The target is a bacterial acyl carrier protein, a small helical protein of the family that holds growing acyl chains during biosynthesis. The site is a mostly helical surface with adjoining loops, where nonpolar side chains lie among charged ones. The binder is an antibody Fv, numbered sequentially along each chain. All structures and binding effects here are computed, not measured.

Target sequence: MDAQTLHDKLTGVFRAVFGSDTLTVTDATTAADVEGWDSLAQINLVVGAEEAFAVRFAVAEIRALKDVGGFKALIATKIQAAGR

Starting Fv: VH: QVQLQQSDAELVKPGASVKISCKASGYKFGLSIIHWAKQKPEQGLEWIGYIYTFEDIIKYNEKFKGKATLTADKSSSTAYMQLNSLTSEDSAVYFCKRLNFQHWGQGTTLTVSS VL: DIQMTQSPASLSVSVGETVTITCRASENISFKLAWYQQKQGKSPQLLVYAADELVDGVPSRFSGSGSGTQYSLKINSLQSEDFGSYYCQHLRYTPGTFGGGTRLEIK

In silico complex, binder last:
């Protein structure tokens, strides 16, 4: 999966969780940058990404995330590890 | 503010089909993940499947493959679950919900009786 | 599929008592567990996610704990509004299966 496709799919997950068709994210985007990104929204983002990308994350990996760029890197790593 | 309104209770005969609706408001439906669950009075909750309307991804619990068909109509902001070849074992309350945890519909009671 | 064994199936208790409900998973679910409360005739309501994170607005007398395959929901100083059914759900893999439920009744 190329980087733009991954970014677009992840943006879709964000939009679904926050109910916004205009929300955009960048690699530098953090929870402070998005209204309503609390702990529950974060769990929905994680579970939504697991479903959208057919990957699984450990709790420790999720707790280590700082921004969207880190999330994209983690997703890419999981996809590659699954031979996709 | 997010609301899911399900269709009314159904009383149907064995062998029939039924289509339960789940109409969404308060968010952009084309960007939805809608899950469906079954609840029988003494057997708890069972996950049926989900539809991810943004990517046109549909996933089923193996137990419900062939029994349930999930669809969505973005123009009406409505998700649907069709249940085929109904038996008394299909009598239950069926819920739709947005995302994994949140925003459940009120439930649709299905009674299959001869 | 991961099987969730929830116990007890029912409990008769008085207001003010402390209640513990348990869920055992057939394999490690790595804290990916949610607890729901369901009042009769209503849809389930999320109480706890990620094993121990309370949803905003849930009273602090509720707490979740556990790890690996063993998880618990504790209700301290039970109130009359706490009676109903309780369910756990794992979210480690699809399908996310539910425990069989615990009916909490007034003694």
């Amino acid at each position: 999966m190329d980087a733009q496709t991954l970014h677009d799919k992840l943006t879709g997950v964000f939009r679904a969780v926050f109910g916004s068709d205009t929300l955009t994210v960048t690699d530098a985007t953090t929870a402070a940058d998005v209204e309503g990104w609390d702990s529950l929204a974060q769990i929905n983002l994680v579970v939504g990404a697991e479903e959208a990308f057919a990957v699984r994350f450990a709790v420790a990996e999720i707790r280590a995330l700082k921004d969207v760029g880190g999330f994209k890197a983690l997703i890419a790593t999981k996809i590659q590890a699954a031979g996709r | 503010q997010v609301q899911l309104q399900q269709s009314d209770a159904e009383l149907v005969k064995p062998g029939a089909s039924v289509k339960i609706s789940c109409k969404a408001s308060g968010y952009k439906f084309g960007l939805s993940i809608i899950h469906w669950a079954k609840q029988k009075p003494e057997q708890g909750l069972e996950w049926i499947g989900y539809i991810y309307t943004f990517e046109d991804i549909i996933k089923y619990n193996e137990k419900f493959k062939g029994k349930a068909t999930l669809t969505a109509d973005k123009s009406s902001s409505t998700a649907y679950m069709q249940l085929n070849s109904l038996t008394s074992e299909d009598s239950a309350v069926y819920f739709c919900k947005r995302l994994n945890f949140q925003h459940w519909g009120q439930g649709t009671t299905l009674t299959v009786s001869s | 599929d991961i099987q969730m064994t929830q116990s007890p199936a029912s409990l008769s208790v008085s207001v003010g008592e402390t209640v513990t409900i348990t869920c055992r998973a057939s394999e490690n679910i790595s804290f990916k567990l949610a607890w729901y409360q369901q009042k009769q005739g209503k849809s389930p309501q999320l109480l706890v996610y990620a094993a121990d994170e309370l949803v905003d607005g849930v009273p602090s007398r509720f707490s979740g704990s556990g790890s690996g395959t063993q998880y618990s929901l504790k209700i301290n100083s039970l109130q009359s509004e706490d009676f109903g059914s309780y369910y756990c759900q794992h979210l480690r893999y699809t399908p996310g299966t539910f425990g069989g439920g615990t009916r909490l009744e007034i003694k």

Binder residues are labelled heavy-chain or light-chain, and the residues they contact are the target's. Each mutant is made from, and compared with, the best design so far, called the incumbent.

The first mutant changes heavy-chain serine 32 to phenylalanine and leucine 99 to isoleucine. Ser32 has no steady contact, while Leu99, in CDR-H3, rests against the target's Val17 and Asn44. The predicted interface is less stable, and the starting design stays. The mutant cannot be placed reliably on the target. Added bulk at 32 or altered branching at 99 may spoil the fit.

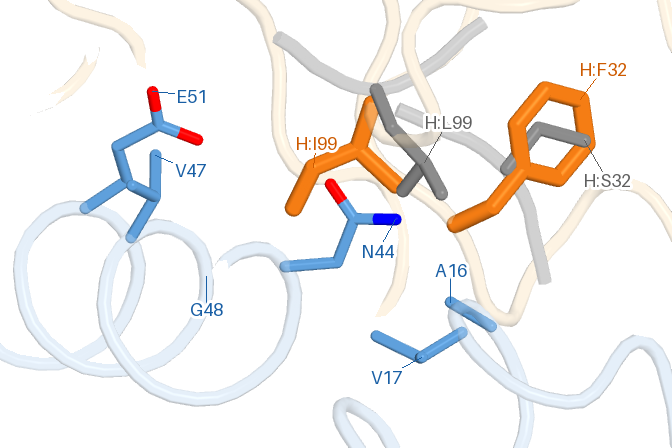
Heavy-chain serine 32 to phenylalanine and leucine 99 to isoleucine near target Ala16, Val17 and Asn44, with old side chains gray, new ones orange and target residues blue. Only one of the repeated predictions is pictured each time, with dashes for its possible hydrogen bonds; a bond that most other predictions lack is treated as absent in the text.

Light-chain leucine 91 to phenylalanine alters a CDR-L3 residue with no lasting target contact. This variant is predicted to be a stronger binder and becomes the incumbent. Phe91 lies against Ile43 and Val47, and heavy-chain Phe101 gains contact with Asn44. The ring probably reaches a hydrophobic patch that leucine leaves uncovered.

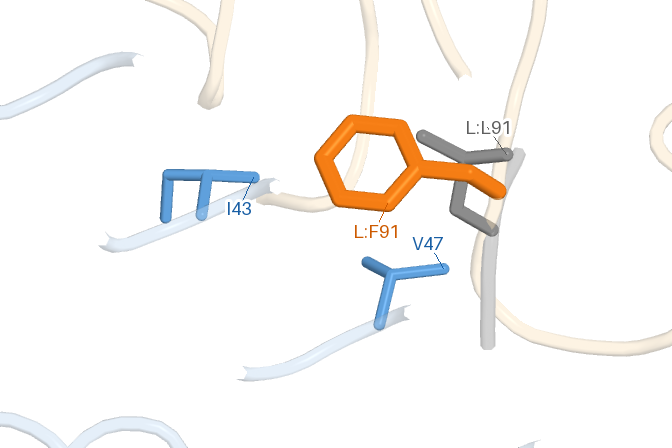
Light-chain leucine 91 to phenylalanine, with target Ile43 and Val47.

Heavy-chain tyrosine 52 to threonine replaces a CDR-H2 ring that lies over Gly48 and Glu51. Put simply, the binder is expected to stick far less tightly, and the mutation is dropped. No dependable binding arrangement emerges. Glycine leaves a helix surface open to a broad side chain, and threonine is probably too short to cover it.

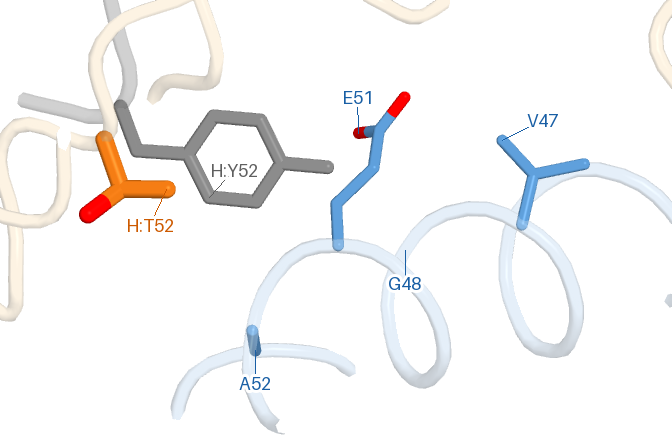
Heavy-chain tyrosine 52 to threonine, with target Gly48, Glu51 and Ala52.

Heavy-chain leucine 99 to phenylalanine is paired with light-chain threonine 94 to serine. Leu99 touches Val17 and Asn44, and Thr94 grazes Glu51 and Arg56. The predicted interaction suffers badly, so neither is kept. The complex is again too uncertain to read. Both replacements of Leu99 accompany a loss, suggesting a space that suits leucine's shape, though neither is tested alone.

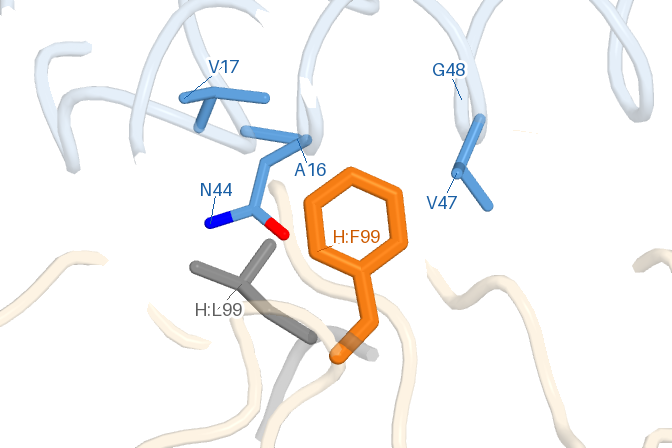
Heavy-chain leucine 99 to phenylalanine, with target Val17, Asn44 and Val47.

Heavy-chain leucine 31 to valine shortens a CDR-H1 side chain that meets Arg15 and Asp21. With valine in place, the Fv is predicted to bind better, and the mutation is carried forward. Val31 keeps both neighbours and adds Ala16. A compact residue may settle more easily where the target's helix turns into a loop.

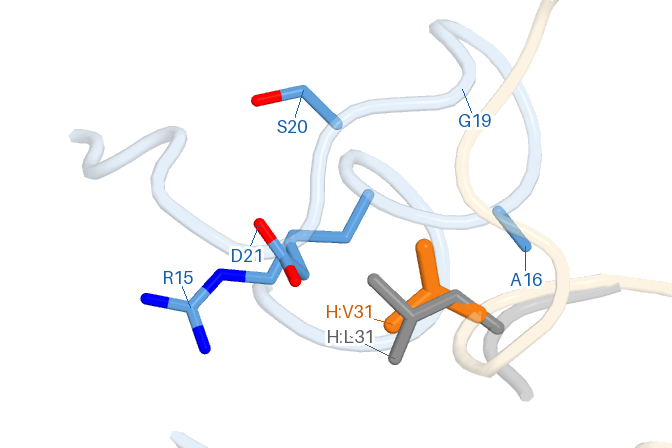
Heavy-chain leucine 31 to valine, with target Arg15, Ala16 and Asp21.

The next mutant combines heavy-chain tyrosine 52 to valine with light-chain tyrosine 93 to tryptophan. Tyr52 hydrogen-bonds to the Gly48 backbone, and Tyr93 leans on Arg56. The modelled interface is less stable, and the incumbent stands. Trp93 still meets Arg56, but Val52 touches only Ala52, and heavy-chain Tyr50 loses its hydrogen bond to Glu51. Despite new contacts nearby, losing the ring at 52 is the likelier cause, given the threonine result.

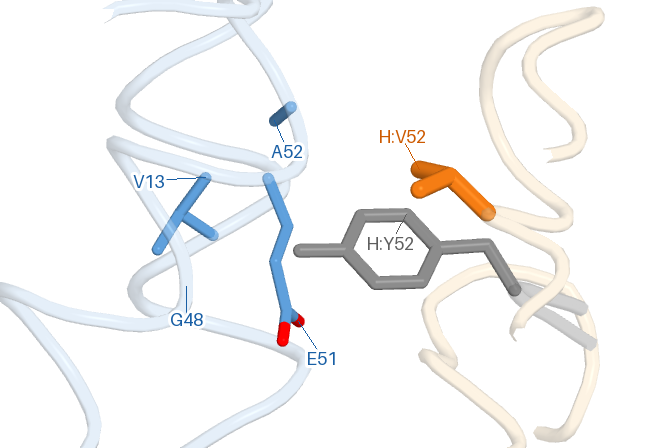
Heavy-chain tyrosine 52 to valine, with target Gly48, Glu51 and Ala52.

Heavy-chain phenylalanine 54 to tyrosine comes with heavy-chain phenylalanine 101 to leucine. Phe54 covers Gly12 and Ala16, while Phe101 spans Leu40, Ile43 and Asn44. The variant is a weaker binder by prediction and is set aside. Tyr54 retains only Gly12, and Leu101 only Leu40. Reduced hydrophobic coverage at 101 is a plausible cause, but the two effects cannot be separated.

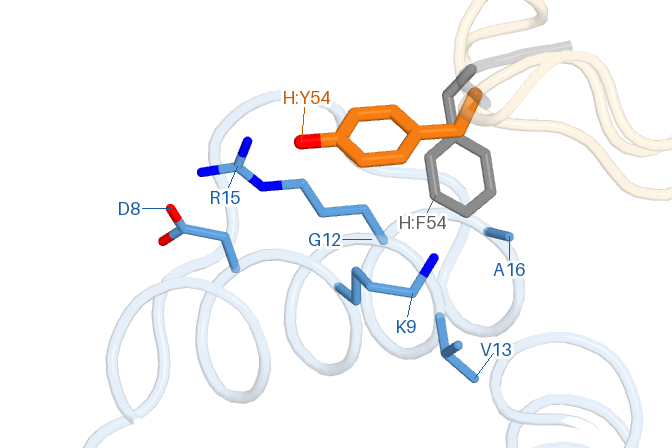
Heavy-chain phenylalanine 54 to tyrosine, with target Gly12, Arg15 and Ala16.

In light-chain CDR-L3, arginine 92 to phenylalanine accompanies threonine 94 to leucine. Arg92 hydrogen-bonds through its backbone to Arg56, and Thr94 bonds to Glu51. The pair is predicted to make the binder stick more tightly, and both are adopted. Phe92 preserves the backbone bond, whereas Leu94 only brushes Glu51. Removing a positive charge near Arg56 might help, but the contacts do not explain the gain.

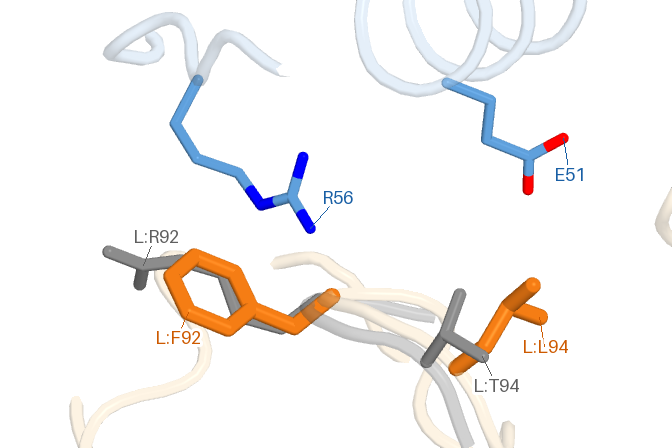
Light-chain arginine 92 to phenylalanine and threonine 94 to leucine, with target Glu51 and Arg56.

Heavy-chain glutamate 55 to phenylalanine is tried with light-chain serine 30 to aspartate. Glu55 makes no consistent contact, and Ser30 scarcely reaches Val59. The computed interaction benefits, giving a new incumbent. Phe55 lies across Lys9, Gly12, Val13 and Ala52, while Asp30 presses against Val59 and hydrogen-bonds to its backbone. Each extends an opposite edge of the interface, and either could account for the improvement.

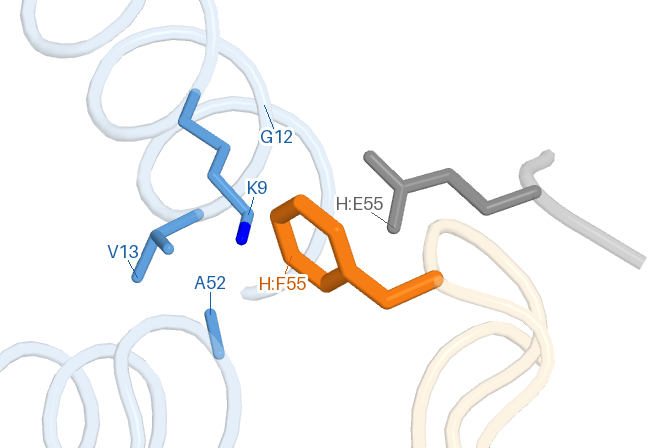
Heavy-chain glutamate 55 to phenylalanine, with target Lys9, Gly12, Val13 and Ala52.

Heavy-chain tyrosine 52 to tryptophan is combined with heavy-chain phenylalanine 54 to tyrosine. Tyr52 contacts Gly48 and Glu51, bonding to the Gly48 backbone, and Phe54 sits on Gly12. The Fv is expected to bind better, and both mutations stay. Trp52 spreads over Val13, Ala16, Gly48, Glu51 and Ala52, while Phe55 gives up Val13 and Ala52. Tyr54 adds a hydrogen bond to Arg15. The indole plausibly bridges two helices, and since Tyr54 earlier belonged to a weaker mutant, any benefit from it may depend on its neighbours.

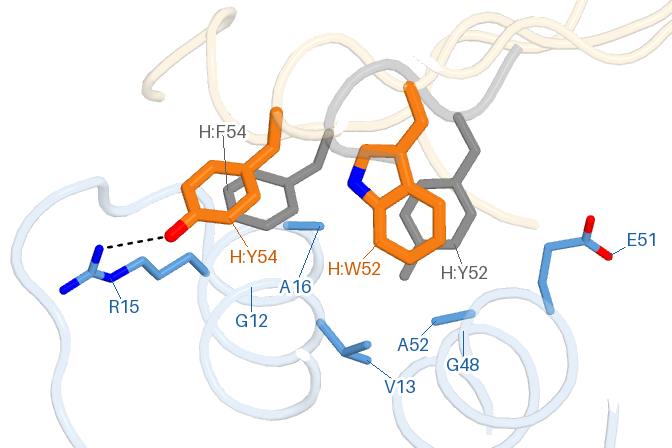
Heavy-chain tyrosine 52 to tryptophan and phenylalanine 54 to tyrosine, with target Val13, Arg15, Ala16, Gly48 and Glu51.

Light-chain aspartate 30 to asparagine joins light-chain phenylalanine 91 to tryptophan. Asp30 bonds to the Val59 backbone, and Phe91 covers Ile43 and Val47. The predicted interface is about as stable as before, so the incumbent remains. Trp91 covers the same patch, while Asn30 loses the bond and just skims Ala58 and Val59. Either ring seems to serve at 91, and the bond at 30 may be dispensable, unless the effects cancel.

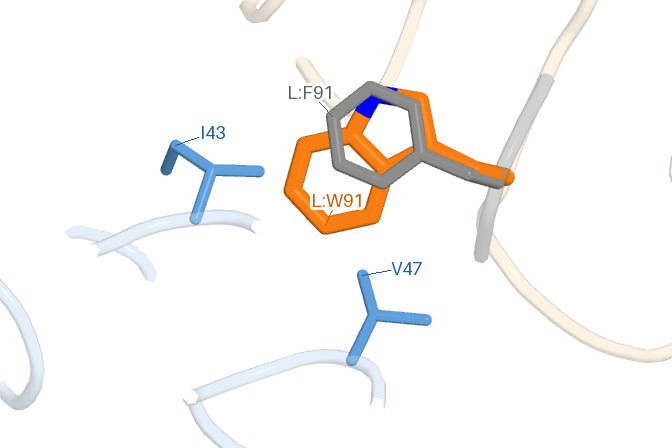
Light-chain phenylalanine 91 to tryptophan, with target Ile43 and Val47.

Heavy-chain tyrosine 27 to arginine is made alongside light-chain phenylalanine 91 to valine. Tyr27 rests on Gly19, and Phe91 on Ile43 and Val47. This variant is predicted to be a much weaker binder and is discarded. Neither new residue holds a contact, and heavy-chain Lys28 and Ser32 lose hydrogen bonds to the target backbone. Valine, like the original leucine, seems unable to reach the patch, though disturbance of CDR-H1 may share the blame.

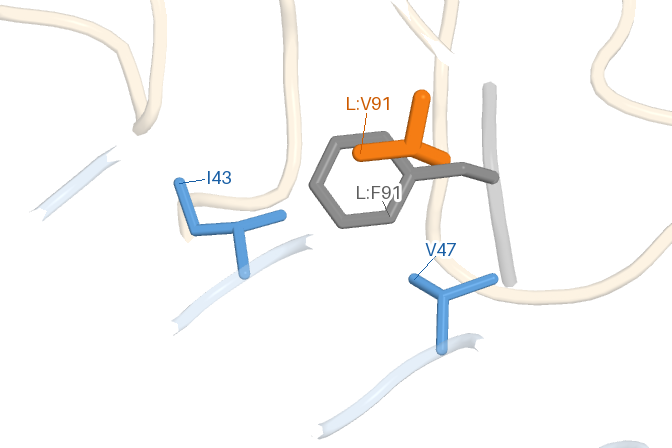
Light-chain phenylalanine 91 to valine, with target Ile43 and Val47.

Light-chain tyrosine 49 to aspartate changes a framework residue that touches Ser39, Leu40 and Ile43 and bonds to the Leu40 backbone. The binder is expected to stick about as tightly as before, and tyrosine is retained. Asp49 meets only Leu40, while light-chain Ala50 picks up Ile43. That may compensate, or the ring may contribute less than its contacts suggest.

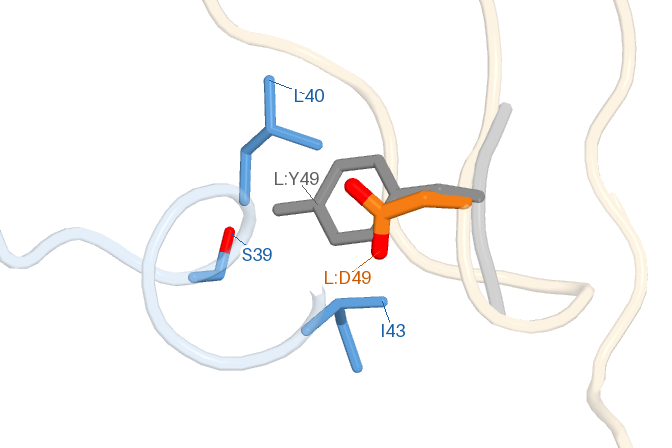
Light-chain tyrosine 49 to aspartate, with target Ser39, Leu40 and Ile43.

Heavy-chain arginine 98 to tyrosine is paired with light-chain aspartate 52 to threonine. Arg98 hydrogen-bonds to the backbone of Ala16 and Val17, and Asp52 forms a salt bridge with Arg63. The modelled interaction is essentially unaffected, and neither is adopted. Tyr98 keeps the Ala16 bond, but Thr52 loses touch with the target. Salt bridges at an interface's edge often add little because water competes for both charges, which may apply here.

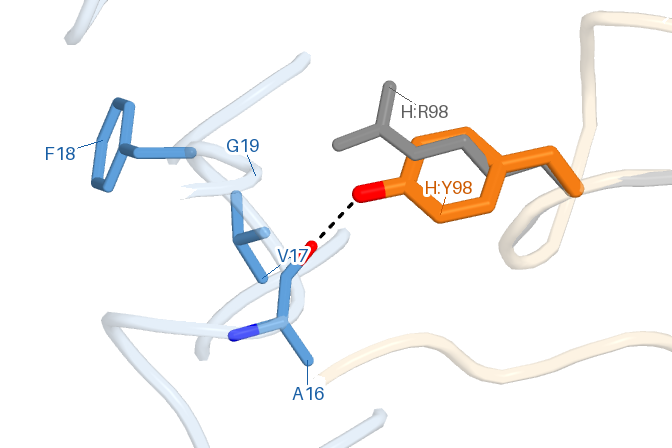
Heavy-chain arginine 98 to tyrosine, with target Ala16 and Val17.

Light-chain tyrosine 93 to phenylalanine removes the hydroxyl from a residue that now only grazes Arg56. Predicted binding is about the same, and the incumbent holds. Phe93 makes the same glancing contact, so the hydroxyl appears to do little.

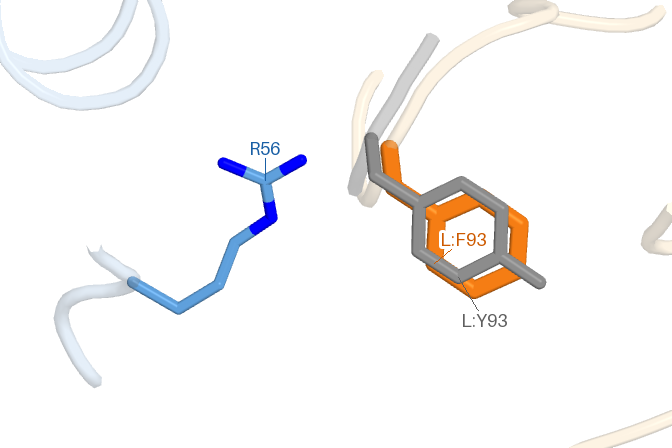
Light-chain tyrosine 93 to phenylalanine, with target Arg56.

Heavy-chain valine 31 to serine comes with light-chain phenylalanine 92 to lysine. Val31 nestles among Arg15, Ala16, Gly19, Ser20 and Asp21, and the Phe92 backbone bonds to Arg56. The computed interface is roughly as stable, and the mutant is not kept. Ser31 touches only Arg15, Lys92 brushes Glu50 and Arg56, and heavy-chain Tyr54 loses Arg15. These losses leave the result unexplained. Smallness may be what matters at 31, and tolerance of lysine weakens the charge argument at 92.

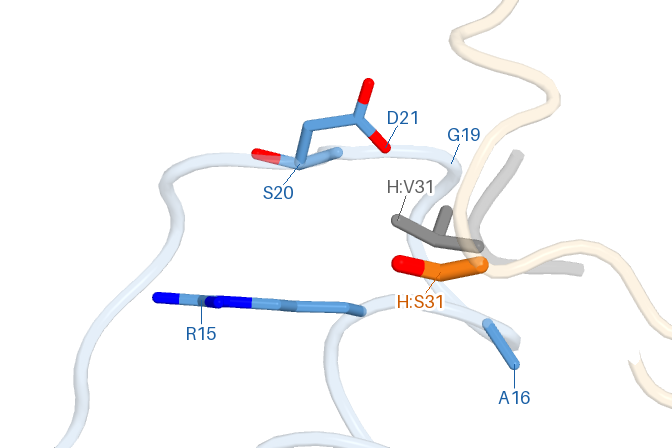
Heavy-chain valine 31 to serine, with target Arg15, Ala16 and Asp21.

Heavy-chain serine 32 to valine is combined with heavy-chain tryptophan 52 to threonine. Ser32 now bonds to the Ala16 backbone, and Trp52 spans the surface from Val13 to Gly48. The variant is predicted to bind far more weakly and is rejected. Both new residues lack steady contacts, although heavy-chain Phe55 regains Val13 and Ala52. Threonine at 52 was very costly on its own, so the missing ring probably dominates. Valine also lacks serine's bonding hydroxyl.

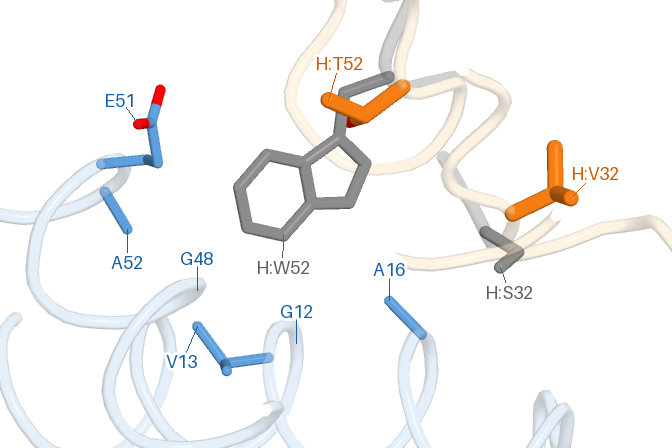
Heavy-chain tryptophan 52 to threonine and serine 32 to valine, with target Val13, Ala16, Gly48 and Glu51.

Light-chain tyrosine 93 to asparagine replaces the ring that skirts Arg56. The binder is expected to stick much as before, so tyrosine stays. Asn93 likewise only brushes Arg56, suggesting that this position needs no ring. Heavy-chain Ser32 loses its Ala16 bond here without evident cost.

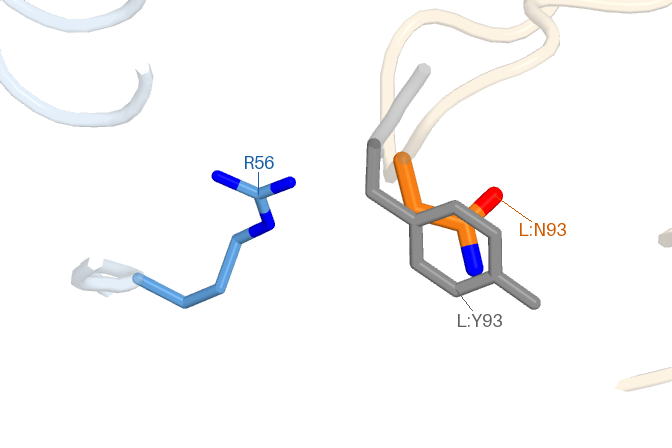
Light-chain tyrosine 93 to asparagine, with target Arg56.

The best design carries heavy-chain Val31, Trp52, Tyr54 and Phe55, with light-chain Asp30, Phe91, Phe92 and Leu94. It is predicted to bind far better than the starting Fv, and its modelled interface is a confident one.

Final Fv: VH: QVQLQQSDAELVKPGASVKISCKASGYKFGVSIIHWAKQKPEQGLEWIGYIWTYFDIIKYNEKFKGKATLTADKSSSTAYMQLNSLTSEDSAVYFCKRLNFQHWGQGTTLTVSS VL: DIQMTQSPASLSVSVGETVTITCRASENIDFKLAWYQQKQGKSPQLLVYAADELVDGVPSRFSGSGSGTQYSLKINSLQSEDFGSYYCQHFFYLPGTFGGGTRLEIK

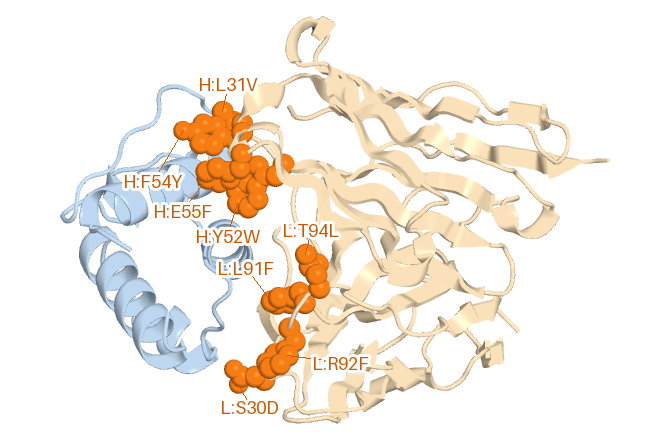
The final complex, with the target pale blue, the binder pale orange and side chains that differ from the start shown as orange spheres.

The predictions favor broad aromatic coverage of this target's helices. The clearest needs are a large ring at heavy-chain 52, over the target's Val13, Ala16, Gly48 and Ala52, and a ring at light-chain 91, against Ile43 and Val47. A compact residue suits heavy-chain 31, beside Arg15 and Asp21. On evidence from paired mutations, the predictions also favor keeping heavy-chain Leu99 and Phe101 against Val17, Leu40 and Asn44, keeping Ser32 and Tyr27 in CDR-H1, and extending toward Gly12 with Tyr54 and Phe55.

The polar rim appears more forgiving. Light-chain 49 and 93 tolerate single substitutions, and the light-chain salt bridge from Asp52 to Arg63 seems optional. The changes to avoid are short side chains in place of the two key rings and, more tentatively, any reshaping of heavy-chain Leu99 or added bulk at heavy-chain 32.